Side-chain replacements in a minibinder against a HIT domain-containing protein

The starting design is a 63-residue minibinder that lays its first helix across a HIT domain-containing protein from Alphaproteobacteria, with further contact from its first strand. All structures and binding effects described here are computed, not measured.

Target sequence: MPYGTQDFSEGEMGVHILVGAVFLTMAQPSQTAETAPLSPEALTCPLDRPYAEINPFARILRGELPSSRVYEDEEVVVIMPLEWEHPGHALVIPKVPVRSLLDMTQTQMGHALDVARRTGVAQQRALGATGFTITQNNGRNQDVCHVHFHVVPNTPSVADKSLSREELDRMAGRLRAVFPEE

Starting binder: MPEPPSPETELRAQMAAARLQQRLRDDPDRPGARELLKVRISPDGSAVELTFDDGSTRTVPVD

The predicted pose of the binder on its target:
Amino acid sequence: MPYGTQDFSEGEMGVHILVGAVFLTMAQPSQTAETAPLSPEALTCPLDRPYAEINPFARILRGELPSSRVYEDEEVVVIMPLEWEHPGHALVIPKVPVRSLLDMTQTQMGHALDVARRTGVAQQRALGATGFTITQNNGRNQDVCHVHFHVVPNTPSVADKSLSREELDRMAGRLRAVFPEE
Amino acid sequence: MPEPPSPETELRAQMAAARLQQRLRDDPDRPGARELLKVRISPDGSAVELTFDDGSTRTVPVD
């Protein structure tokens, strides 16, 4: 085990993983919202590593972590991010447990993109956005190792800040109220 | 025995760590960006402690 840091507790780490060398025990699924430490595997997304169900979006999907939900169906959920530069920025999160677009089927990708399109329409309706961008990152460009799409409206930018759950719920409510059924 | 953070605090700590890691990887003054090996929420939930593959560490406030 490489040293160079002081750990507060060795027992709080479920998995010790070196990038590019996977010789360590897989994280246990039962290490969830209570006392589990953050896993580096959940926060980095090398394309050659297996899906790790401990990532924050998987935990949100299981109800272990909070979210402000705009839309949900059997295959996807749309939530608010914790902070935004463009008010109304939303995340489309497929429920399929895969790390990136590379592991989605064409049908799954088509449904996710349809929901992303409908999210952009909601942003136009609720916020007066005159456009939006859909971005999906894979591999080292990802910050969470569960496939997700950013839908970013061209609303006037604001300084980044962490938003309260109440503020996020309020924006989610605005988008939800006008979310297109199609 | 430290008290575990609330689910809201835990989520924010996880996302703060992810955002910091991406900024460090994209830093133009640091070729060959360090890889994150370990992440831990501080006992009081106010900070995230990061350990990198070169043995270096960072502590970043959740806010």

Each variant is compared with the parent sequence, the best design up to that point. Residues belong to the binder unless labelled as the target's.

Variant 1. Arg12Gly + Arg19Met + Val39Leu. Arg12 hydrogen-bonds to target Ser162 and the Leu163 backbone, Arg19 forms a salt bridge with target Glu83, and Val39 rests on target Leu38 and Leu43. Interaction is predicted to be disfavoured. No reliable pose emerges, possibly because both arginines' polar contacts are removed.

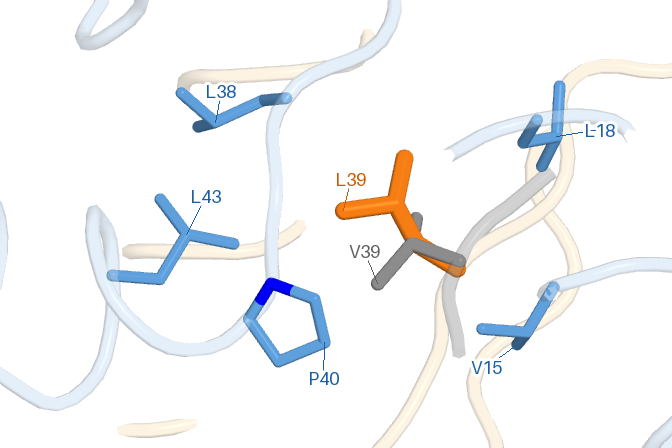
Val39Leu near target Leu38 and Leu43, with the old side chain gray, the new one orange and target residues blue. The close-ups each come from a single predicted structure, whose polar contacts are dashed; only those that persist from model to model count as bonds in the text.

Variant 2. Arg34Ile + Leu37Ile. Loop residue Arg34 has no stable contact, and strand residue Leu37 grazes target Ile17 and Pro40. Incorporating both is expected to boost affinity, and they are carried forward. The binder shifts, bringing Leu36 against target Pro40, but neither isoleucine makes a contact that explains the gain.

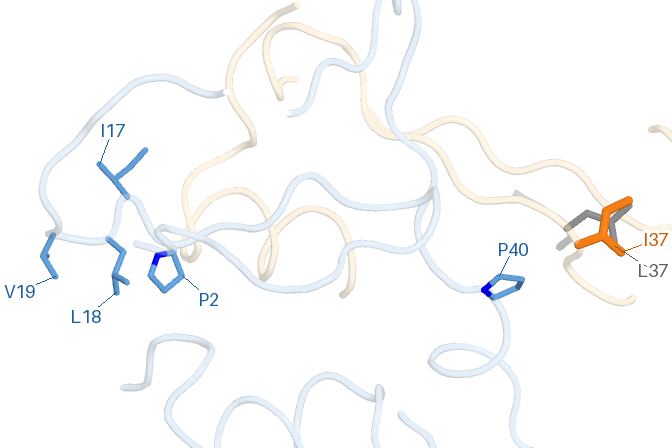
Leu37Ile near target Ile17 and Pro40.

Variant 3. Glu8Met + Ala13Glu. In the helix, Glu8 lies against target Pro66 and pairs with target Arg165, while Ala13 brushes target Leu38. Predicted binding deteriorates sharply, leaving no dependable pose. The lost salt bridge or a new charge beside leucine could be responsible.

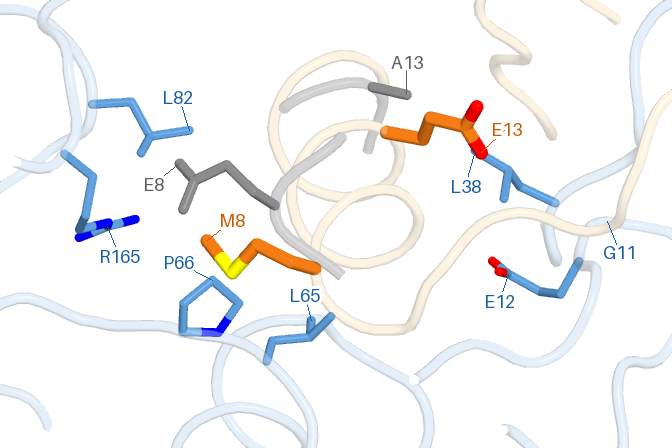
Glu8Met + Ala13Glu, overlaid on the earlier pose, near target Leu38, Pro66 and Arg165.

Variant 4. Gln14His + Gln21Ala + Gln22Pro. Gln14 contacts target Leu38 and Pro56, Gln21 skims target Leu43 and Thr44, and Gln22 hydrogen-bonds to the target Arg140 backbone. Modelled interaction is essentially unaffected, and the parent stays. His14 additionally reaches target Leu43, perhaps offsetting the hydrogen bond lost with Pro22.

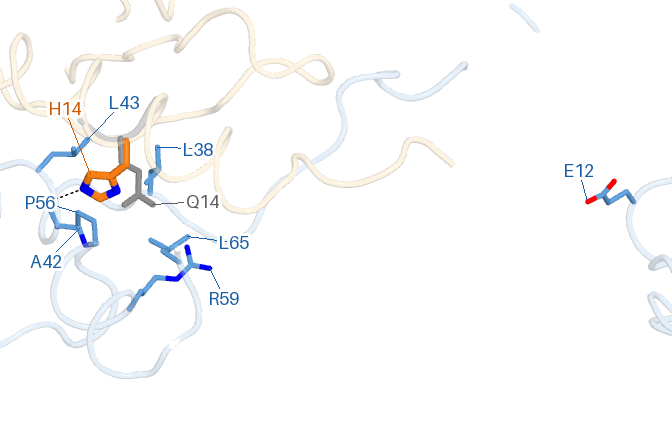
Gln14His near target Leu38, Leu43 and Pro56.

Variant 5. Arg12Leu. Besides hydrogen-bonding, Arg12 leans on target Leu82 and lies near the like-charged target Arg165. This replacement is predicted to reduce affinity greatly, and no credible pose remains. Leucine cannot donate side-chain hydrogen bonds, which suggests that these matter more than relieving charge repulsion.

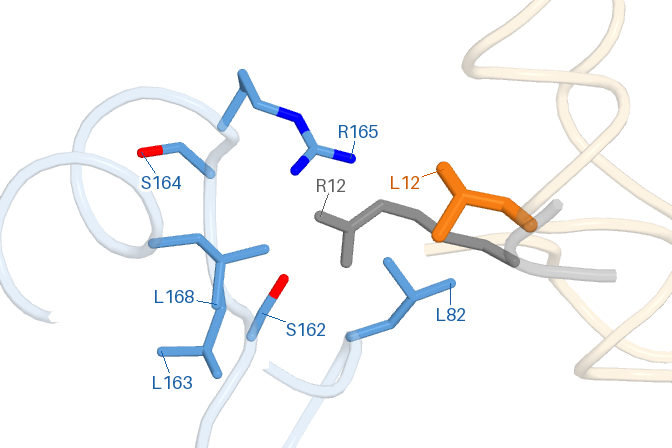
Arg12Leu near target Leu82, Ser162, Leu163 and Arg165.

Variant 6. Arg12Ala + Ala13Tyr. Arg12 spans target Leu82, Ser162 and Leu163, and Ala13 lightly meets target Leu38. Computed binding deteriorates severely, again without a trustworthy pose. Losing arginine may be sufficient, so tyrosine's effect is unresolved.

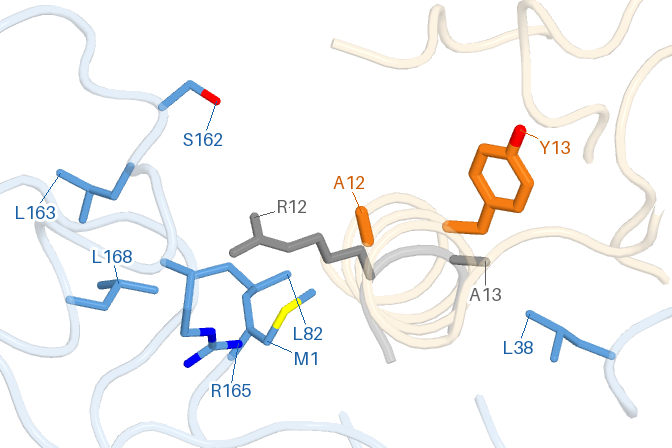
Arg12Ala + Ala13Tyr near target Leu38, Leu82 and Leu163.

Variant 7. Glu10Val + Met15Leu. Glu10 pairs with target Arg59 and touches target Leu65; Met15 covers target Pro56, Leu82 and Val144. Interaction is predicted to be largely unaffected, so neither is kept. The salt bridge and Val144 contact disappear, but a new hydrogen bond from Arg25 to the target Thr44 backbone may compensate.

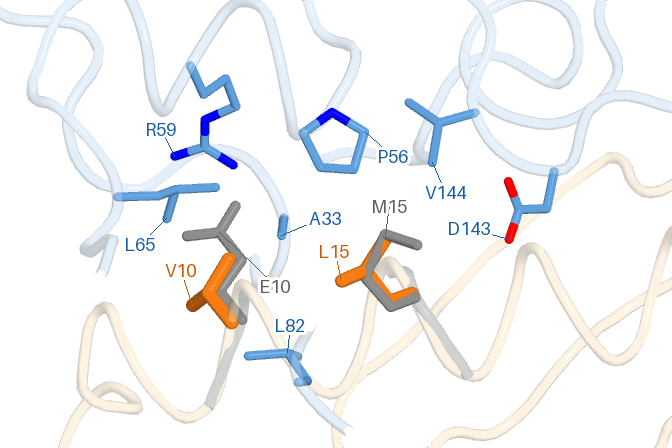
Glu10Val + Met15Leu near target Arg59, Leu65, Leu82 and Val144.

Variant 8. Ile41Leu. In the strand, Ile41 shares a backbone hydrogen bond with target Ala36. The replacement is expected to leave affinity about the same and is not retained. Leu41 has no lasting contact in the shifted pose, so that bond appears dispensable.

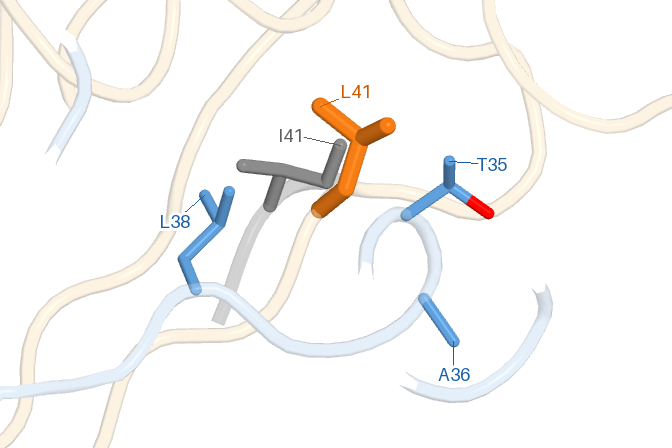
Ile41Leu near target Ala36 and Leu38.

Variant 9. Ala17Val + Glu35Thr. Helix residue Ala17 grazes target Leu43, and loop residue Glu35 pairs with target Arg140. Predicted binding persists nearly unchanged, as does the parent. Val17 settles against Leu43 and Gln14 hydrogen-bonds to the target Pro37 backbone, perhaps balancing the loss of the salt bridge and of Leu36's contact with target Leu43.

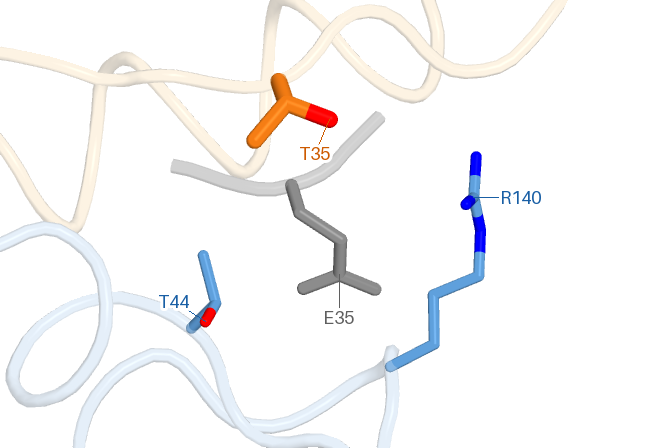
Glu35Thr near target Thr44 and Arg140.

Variant 10. Leu11Gly + Arg12Met + Ile41Gln. Leu11 nestles among target Ile60, Leu65, Pro66 and Leu82, while Arg12 and Ile41 hydrogen-bond to the target backbone. Modelled interaction is disfavoured, and the pose is uncertain. Glycine removes hydrophobic packing and tends to destabilise helices, although replacing Arg12 could account for the decline.

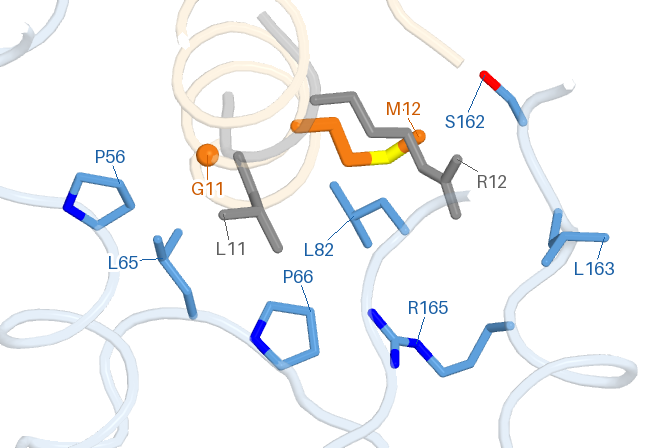
Leu11Gly + Arg12Met near target Leu65, Pro66, Leu82 and Leu163.

Variant 11. Gln21Tyr + Gln22Arg + Leu36Pro. Gln21 skims target Leu43 and Thr44, Gln22 engages target Arg140 and Asn141, and Leu36 rests on target Pro40 and Leu43. Incorporating all three is predicted to boost affinity, giving a new parent. As the binder shifts, Tyr21 and Pro36 both pack against Leu43 and Thr44, and Arg22 pairs with target Asp143. Fuller packing and charge complementarity may each contribute.

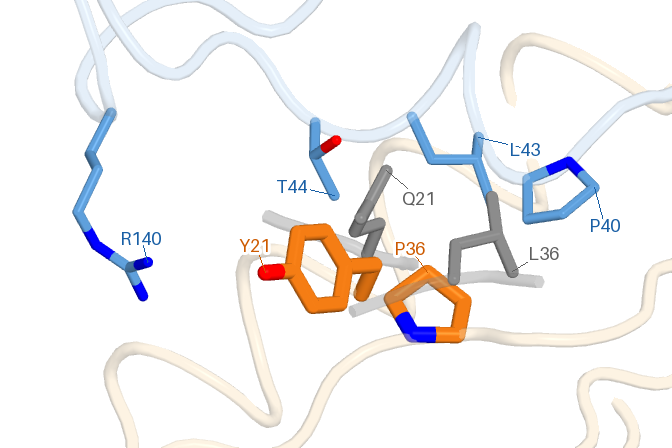
Leu36Pro + Gln21Tyr near target Pro40, Leu43 and Thr44.

Variant 12. Gln14Tyr + Arg22Pro. Gln14 lies on target Leu38 and Pro56, and Arg22 pairs with target Asp143. Computed binding deteriorates. Tyr14 leaves Leu38 for target Leu65 and Arg59, hydrogen-bonding to the latter, while Pro22 forfeits the salt bridge. Proline was tolerated in variant 4, so the cost may lie in that lost bridge or the altered pose.

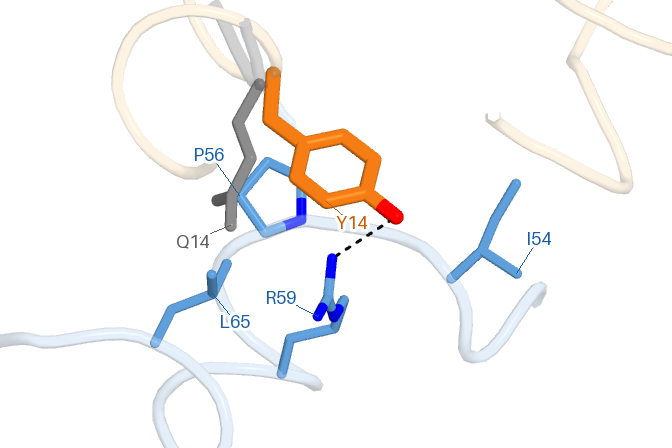
Gln14Tyr near target Pro56, Arg59 and Leu65, with the old binder overlaid on the new pose.

Variant 13. Gln14Phe. Gln14 again starts against target Leu38 and Pro56. Interaction is predicted to be favoured, and this becomes the parent. Phe14 keeps both contacts and adds target Ala42 and Leu43. Its ring probably suits this nonpolar pocket better than the more polar glutamine, histidine or tyrosine.

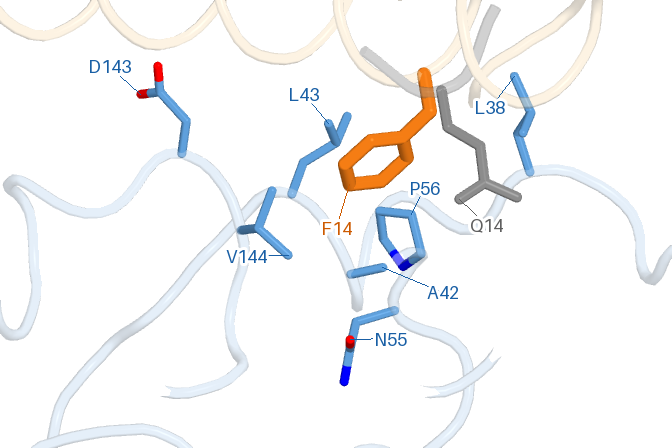
Gln14Phe near target Leu38, Ala42, Leu43 and Pro56.

Variant 14. Arg12Lys + Arg19His + Tyr21His. Arg12 hydrogen-bonds to the target Leu163 backbone, Arg19 pairs with target Glu83, and Tyr21 covers target Leu43 and Thr44. Together the replacements are expected to reduce affinity. Lys12 still meets target Leu82 but loses the hydrogen bond, and both histidines make only glancing contact. Shorter reach may underlie all three losses.

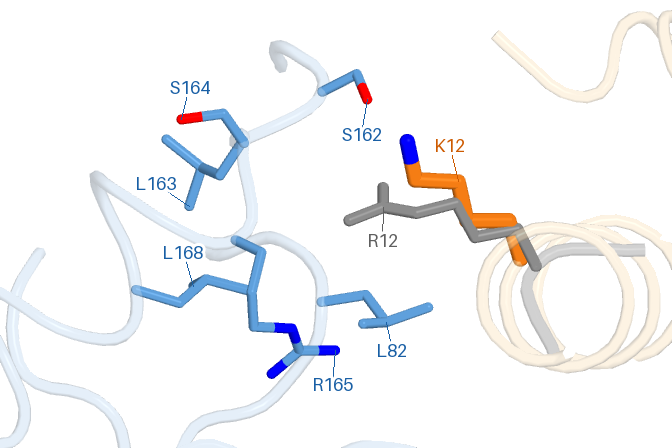
Arg12Lys near target Leu82, Leu163 and Arg165.

Variant 15. Met15Phe + Ile37Arg. Met15 now contacts target Leu82 and Val144, and Ile37 grazes target Pro40. Predicted binding improves, and both are kept. Phe15 extends the packing to target Pro56 and Phe57, and Val39 gains a backbone hydrogen bond with target Leu38. Arg37 remains peripheral, making the ring the likelier cause, though it is not tested alone.

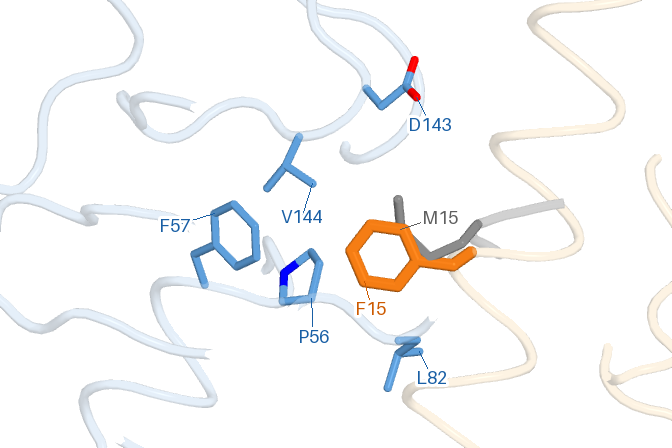
Met15Phe near target Pro56, Phe57, Leu82 and Val144.

Variant 15 is the best design overall, with a confidently modelled interface and far better predicted binding than the start. It carries Gln14Phe + Met15Phe + Gln21Tyr + Gln22Arg + Arg34Ile + Leu36Pro + Leu37Arg.

Final binder: MPEPPSPETELRAFFAAARLYRRLRDDPDRPGAIEPRKVRISPDGSAVELTFDDGSTRTVPVD

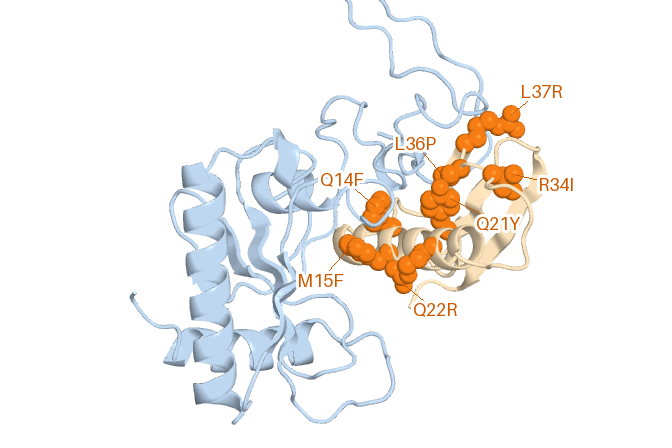
The final complex, with the target pale blue, the binder pale orange and side chains that differ from the start as orange spheres.

The predictions favour a helix with a hydrophobic centre: Leu11 against target Leu65, Pro66 and Leu82, Phe14 against target Ala42, Leu43 and Pro56, and Phe15 against target Phe57 and Val144. Tyr21 and Pro36 extend the packing to target Thr44. Around this centre they favour Arg12 for the target Leu163 backbone, and complementary charges: Glu8 for target Arg165, Arg19 for target Glu83 and Arg22 for target Asp143.

The clearest thing to avoid is replacing Arg12, since every variant doing so is predicted to bind worse. Removing the Glu8, Arg19 or Arg22 salt bridges, truncating Leu11 or enlarging Ala13 also appears risky, although each is seen only in combination. The Glu10 and Glu35 salt bridges and position 41 appear more tolerant.